Mutating a minibinder against a Cyanovirin-N domain-containing protein

The target was a Cyanovirin-N domain-containing protein from Didymosphaeriaceae.

Target sequence: MRTTLLLLSTLVAIGFATPVQQAPQPPVSCTGNQKENILVSHDYKFSPTSDTYEICNGLCFDFPAEYNNSISAIDPNDHATQTCTLYECRAGGAGAVVIGNSRVNDLRTLVPNLDKQASSILCSWTG

Starting binder sequence: QSILYRYFYNREKLQEIYERIQYLRREMAAGGDTARNRERLQRLIRYYNRVQRRVQKYQRLLEQQ

Modelled complex:
């Protein structure tokens, strides 16, 4: 009984963190035609759900926590001169795969395979 | 890739985004009108508007040919 009361006090001292709301996408610093969207999904072929994020021309975008190391499908949007590179590491680090402007319904088809391993994307385009 | 190809590609993308918006709205009505889902919906709506502007741009370019 006394030992149980001490353990209960310790658990209360650890406390209840408020549920962490998913961090919103950081504001993008670019405007107009320097802005583009990407579509991401945890699910192959974007089914049943997907999300979109805004990105900036020539700036590496680190995926938000909910999509870090958890993407199975990505569509970098069809911009005529766009080229995109997926990275295993954040901030455009190692593990790069060029996907161009192509929709990838299944990241397992990439070489190297980046299914549920991608942490960032860098897209650039002219115009 | 031709302007015509990109026009139709973006027209189909526009329909896809619309369907994703409607799917999310149904989920929100069924019990998920959360701050997370409102933010997701806002991002999808902004995406829809961007693609719509791109469709209009390609349409104008086609009319100039």
């Amino acid at each position: 009984m006394r030992t149980t009361l001490l353990l209960l006090s310790t658990l209360v001292a650890i406390g209840f963190a408020t549920p962490v709301q998913q961090a919103p996408q950081p504001p993008v610093s670019c405007t107009g035609n320097q802005k583009e969207n990407i579509l991401v999904s945890h699910d192959y072929k974007f089914s049943p759900t997907s999300d979109t994020y805004e990105i900036c021309n020539g700036l590496c975008f680190d995926f938000p926590a909910e999509y870090n190391n958890s993407i199975s499908a990505i569509d970098p949007n069809d911009h005529a001169t766009q080229t995109c590179t997926l990275y295993e590491c954040r901030a455009g680090g190692a593990g790069a795969v060029v996907i161009g402007n192509s929709r990838v319904n299944d990241l397992r088809t990439l070489v190297p395979n980046l299914d549920k391993q991608a942490s960032s994307i860098l897209c650039s385009w002219t115009g | 890739q031709s302007i015509l190809y990109r026009y139709f590609y973006n027209r189909e993308k526009l329909q896809e985004i619309y369907e994703r918006i409607q799917y999310l709205r149904r989920e929100m009505a069924a019990g998920g009108d959360t701050a997370r889902n409102r933010e997701r919906l806002q991002r999808l709506i902004r995406y829809y508007n961007r693609v719509q502007r791109r469709v209009q741009k390609y349409q104008r370019l086609l009319e100039q040919q």

All structures and effects on binding described here were computed, and none was tested experimentally.

The first candidate carried L44K, and predicted affinity worsened sharply. L44, on the binder's second helix, had rested against the target's T52, and with lysine there no reliable binding pose emerged. Putting a charge into a nonpolar packing site probably cost too much in lost hydration. The starting design was kept.

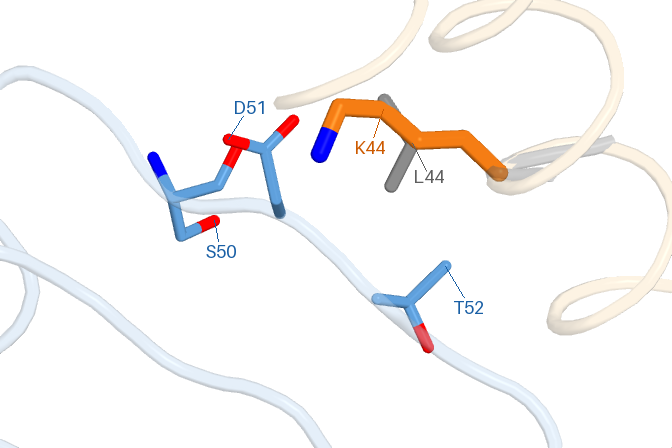
L44K overlaid on the earlier pose near target S50, D51 and T52, with the old side chain gray, the new one orange and target residues blue. Throughout, dashed lines are the polar contacts of just the one model drawn; the text goes by what most predictions agree on, which may be fewer bonds.

R20Y appeared to improve modeled binding greatly. On the first helix, R20 had packed against target L39, F46 and S50 and hydrogen-bonded to S50 and the F46 backbone, but its positive charge lay near target R103. Tyrosine gave up those bonds and packed against L39, T49 and S50. Elsewhere, binder Y23 reached target T49 and binder Y9 gained hydrogen bonds to target N77 and D78, while Y47 and R50 on the second helix lost some packing. A neutral ring likely suited this site by covering it without repelling R103. This became the best design so far.

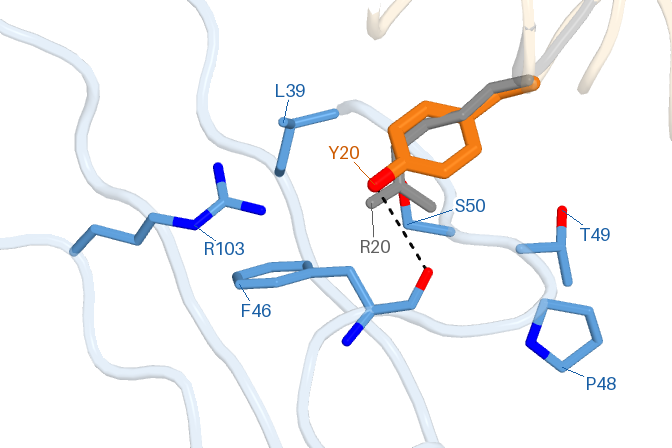
R20Y near target L39, F46, T49, S50 and R103, with the old binder overlaid on the new pose.

As for Q42A, the binder was predicted to bind about as well as before. Neither glutamine nor alanine at this second-helix position touched the target consistently, although the pose moved. The mutation was not kept.

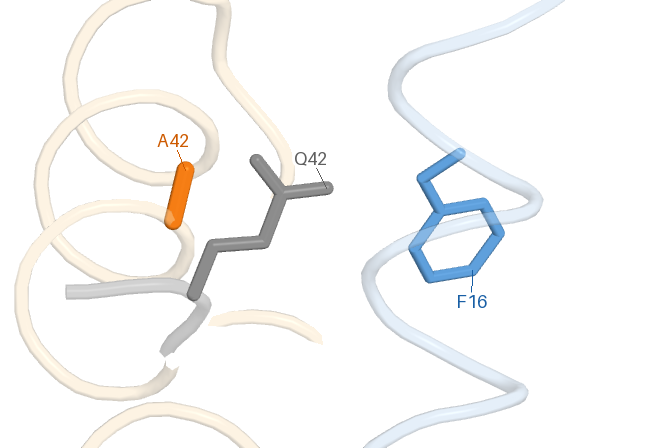
Q42A shown with target F16.

Q15L was strongly unfavorable in the predictions and was discarded. Q15, on the first helix, had made no lasting contact with the target, yet the leucine version yielded no dependable pose. The contacts did not explain this result.

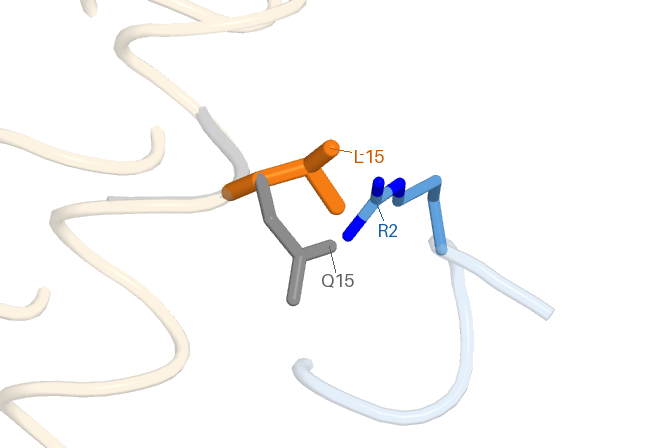
Q15L overlaid on the earlier pose, shown with target R2.

L44F brought a decline in predicted affinity from the best design so far. Where leucine had touched only target T52, phenylalanine also reached L39, S50 and D51. The binder shifted, and although its Y20 gained a hydrogen bond to the target's S50 backbone, Y20 lost L39, Y23 lost P48 and Y9 lost its bond to N77. The larger ring seemed to gain contacts at its neighbors' expense, and leucine stayed.

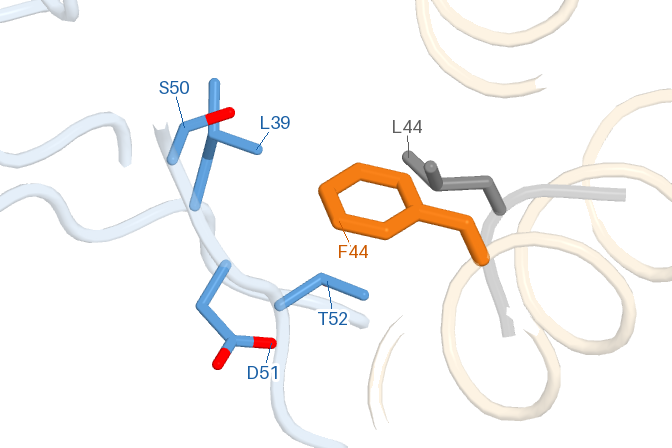
L44F near target L39, S50, D51 and T52.

With R53E, the binder was expected to bind the target more readily. Neither residue at this second-helix position held a steady target contact. The pose shifted and binder R43 lost a salt bridge to target E66, so the contacts offered no explanation for the gain. Glutamate might have eased repulsion among the helix's many arginines, but that was conjecture. R53E joined R20Y in the best design so far.

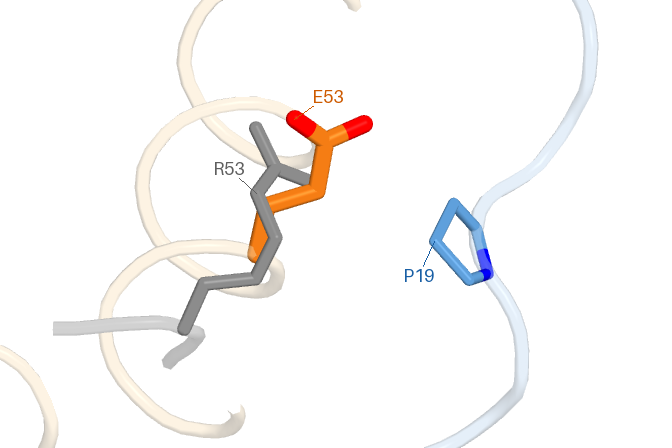
R53E shown with target P19.

The next candidate carried R46Q, and predicted affinity was maintained. Arginine on the second helix had formed a salt bridge with target E54, whereas glutamine made no stable contact. The bridge was apparently dispensable, perhaps because binder R50 also paired with E54. The mutation was not adopted.

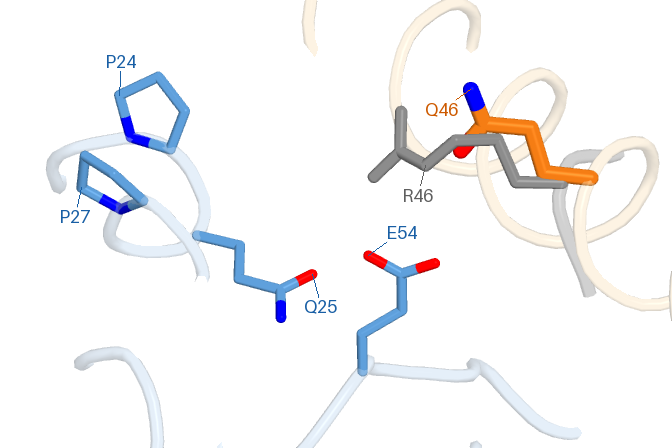
R46Q shown with target P24, Q25, P27 and E54.

E16D appeared to impair modeled binding severely. On the first helix, E16 had formed a salt bridge with target R103 while lying near the like-charged D75. Aspartate kept the bridge and no longer approached D75. Elsewhere, binder R46 lost its bridge to target E54, while Y20 and R43 gained contacts with target F46 and E66. None of this clearly explained so large a drop, though aspartate's shorter reach and poorer fit in helices may have contributed. Glutamate was retained.

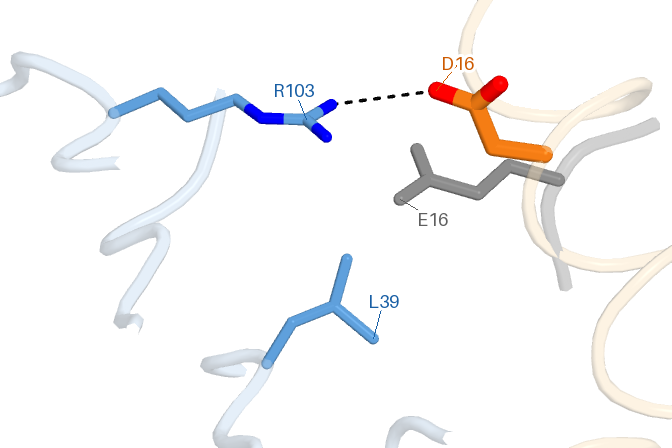
E16D near target L39 and R103.

As for R40S, predicted binding ended up much as before. R40, on the second helix, had both packed against target D51 and formed a salt bridge with it, and serine offered a hydrogen bond instead. The pose moved, and binder R6 lost its bridge to target D78. A small polar partner for D51 seemed sufficient here, but with no gain, arginine stayed.

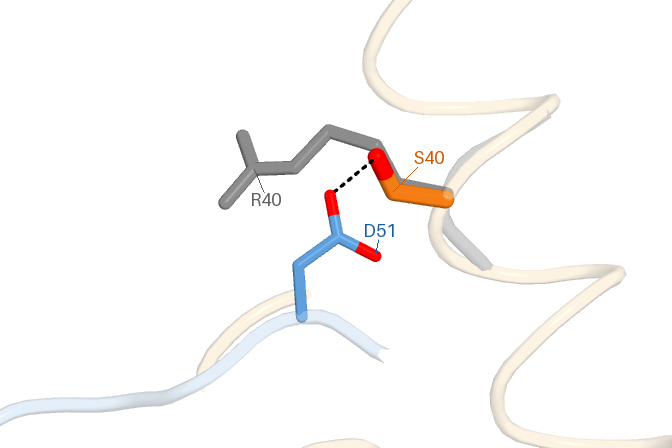
R40S near target D51, with the old binder overlaid on the new pose.

R11L had no appreciable effect on computed binding and was set aside. Neither side chain at this first-helix position engaged the target consistently. Unlike at position 15, leucine was tolerated, so lack of contact alone was a poor guide to the outcome.

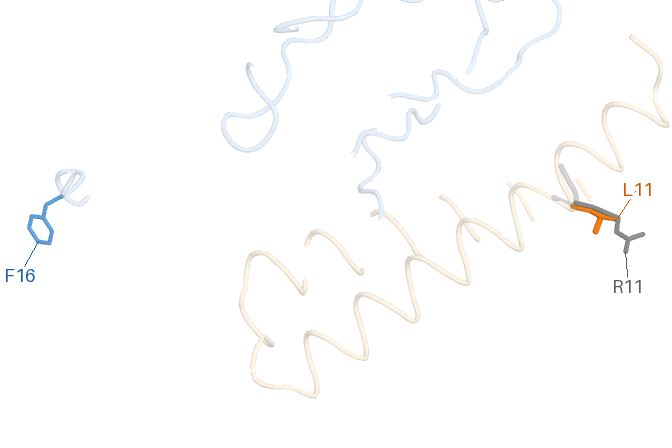
R11L shown with target F16.

R54K produced no departure in predicted affinity from the best design so far. Lysine preserved the salt bridge from the second helix to target E36, suggesting that either positive side chain could serve. The mutation was not carried forward.

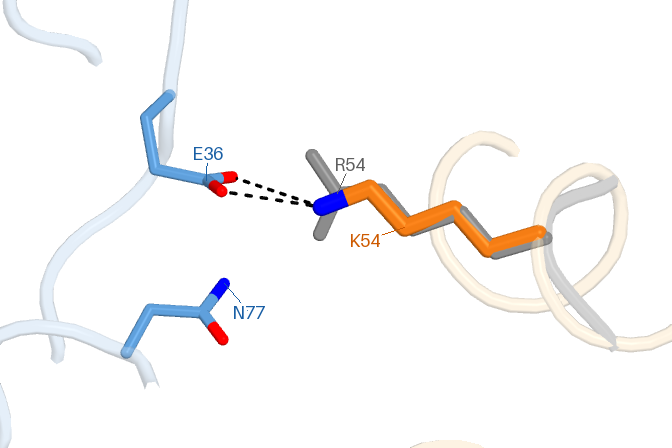
R54K near target E36 and N77.

With the reversion Y20R, the binder was expected to bind far less readily. Arginine still touched target L39 and hydrogen-bonded to S50, but it lost tyrosine's packing on T49 and S50 and put a positive charge back near R103. As the pose shifted, binder Y23 left target T49 and binder R43 lost its hydrogen bond to target Y53. This supported the earlier inference that a neutral ring suited the site, and tyrosine was kept.

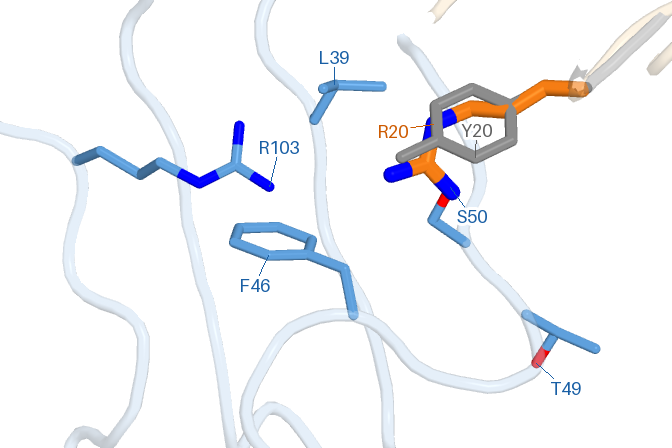
Y20R near target L39, F46, T49, S50 and R103, with the old binder overlaid on the new pose.

Another candidate carried R36K, and predicted affinity held steady. Both arginine and lysine at this second-helix position only grazed target E66, so the exchange probably had little to alter. It was not kept.

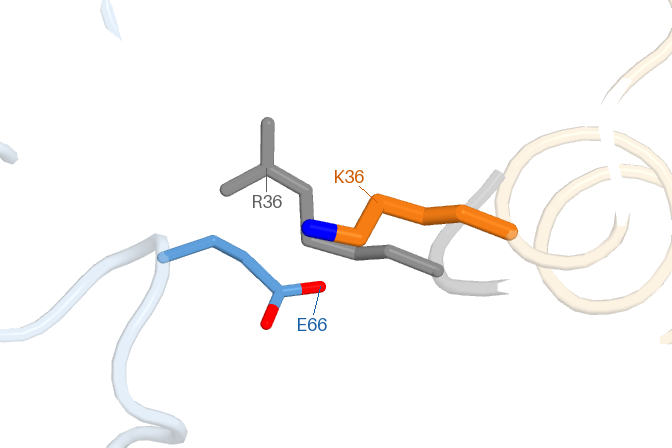
R36K near target E66.

R50K appeared to leave modeled binding essentially unchanged. Like arginine, lysine on the second helix hydrogen-bonded to target N37 and formed a salt bridge with E54, but it no longer lay against the like-charged K35. In the shifted pose, binder Y20 gained packing on target F46, while binder R6 and R46 lost their salt bridges. These changes may have offset one another, and arginine remained.

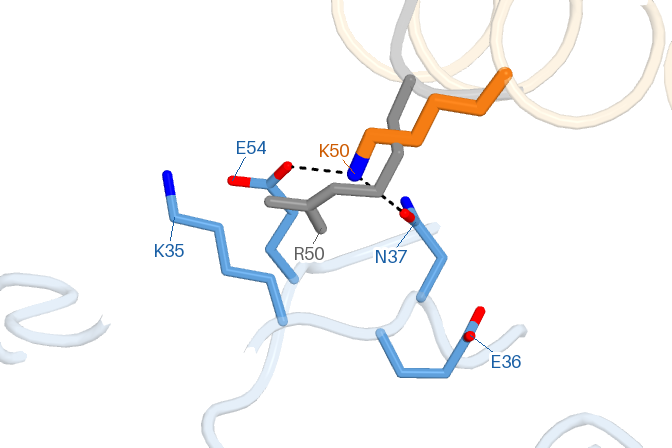
R50K near target K35, E36, N37 and E54.

As for R25N, the binder was predicted to bind about as well as the best design so far. This first-helix position had no persistent target contact with either residue, so its charge seemed to matter little. The mutation was left out.

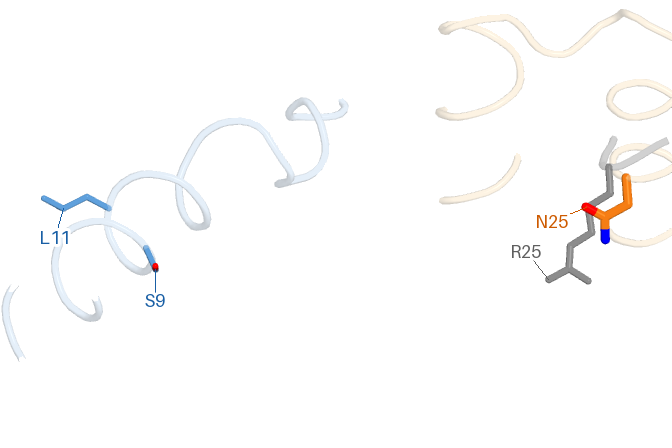
R25N shown with target S9 and L11.

Y48T was neutral for predicted binding and was not adopted. Neither tyrosine nor the smaller threonine at this second-helix position made steady contact with the target. Binder Y20 picked up packing on target F46, with no evident benefit.

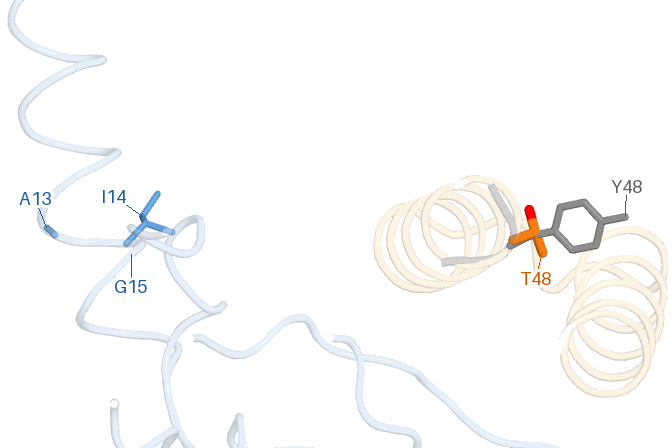
Y48T shown with target A13, I14 and G15.

R43I brought a steep decline in predicted affinity. From the second helix, R43 had formed a salt bridge with target D51, hydrogen-bonded to Y53 and the T52 backbone, and packed on both T52 and Y53. Isoleucine kept only the packing on T52. The pose moved, and binder Y20, Y23 and Y47 lost contact with target T49, P48 and L39, respectively. A short, nonpolar side chain could not supply arginine's polar bonds, which likely anchored the helix. R43 was retained.

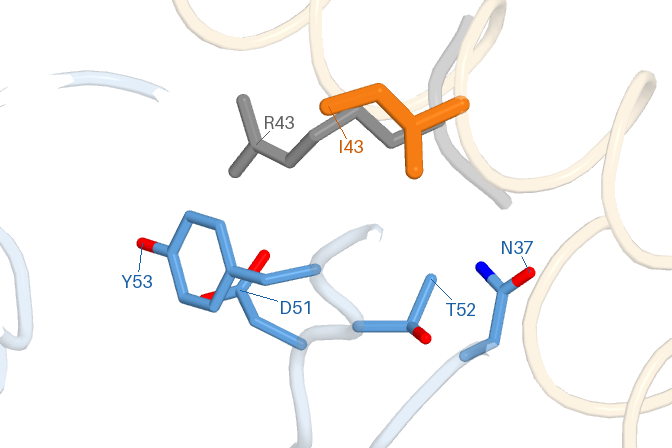
R43I near target N37, D51, T52 and Y53.

With K13R, the binder was expected to bind as before. Arginine on the first helix kept lysine's salt bridge to target D75, remained near the like-charged R103 and added packing on L39, while binder E16 no longer lay close to D75. Positive charge seemed to serve equally well in either form, and lysine stayed.

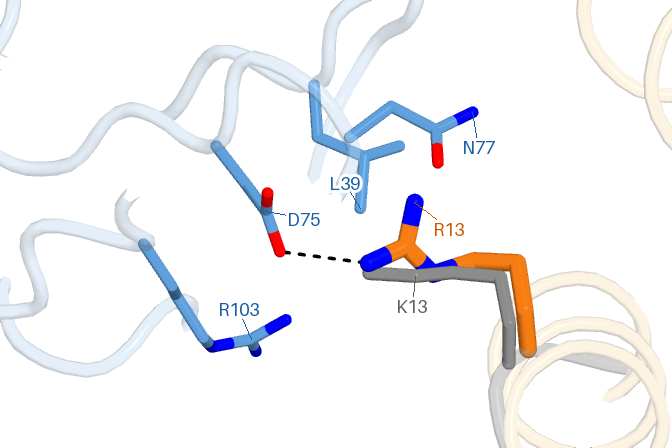
K13R near target L39, D75, N77 and R103.

The best design overall carried R20Y+R53E. It had a confidently modeled interface and was predicted to bind far better than the starting design.

Final binder sequence: QSILYRYFYNREKLQEIYEYIQYLRREMAAGGDTARNRERLQRLIRYYNRVQERVQKYQRLLEQQ

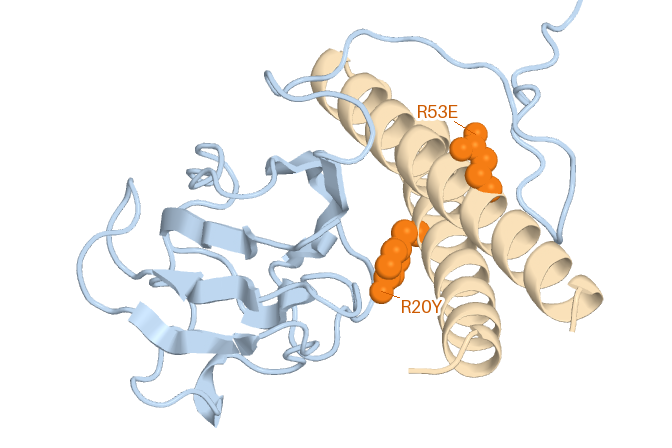
The final complex, with the target pale blue, the binder pale orange and the side chains of R20Y+R53E as orange spheres.

The predictions favored a neutral aromatic residue at binder position 20 against target L39, T49 and S50, arginine at 43 bonding to target D51, T52 and Y53, and leucine at 44 against target T52. They also favored glutamate over aspartate at 16, opposite target R103. Binder Y5, R6 and Y9 met the target around D78, and Y23 and Y47 added packing, though none of these was mutated.

Other charged contacts were more forgiving in the models. Lysine or arginine served at binder positions 13, 50 and 54, facing target D75, E54 and E36, and a neutral polar residue was tolerated at either 40 or 46. Away from the contacts, glutamate at 53 and glutamine at 15 were preferred for unclear reasons. The predictions argued against arginine at 20, lysine or a bulky ring at 44, isoleucine at 43, aspartate at 16 and leucine at 15.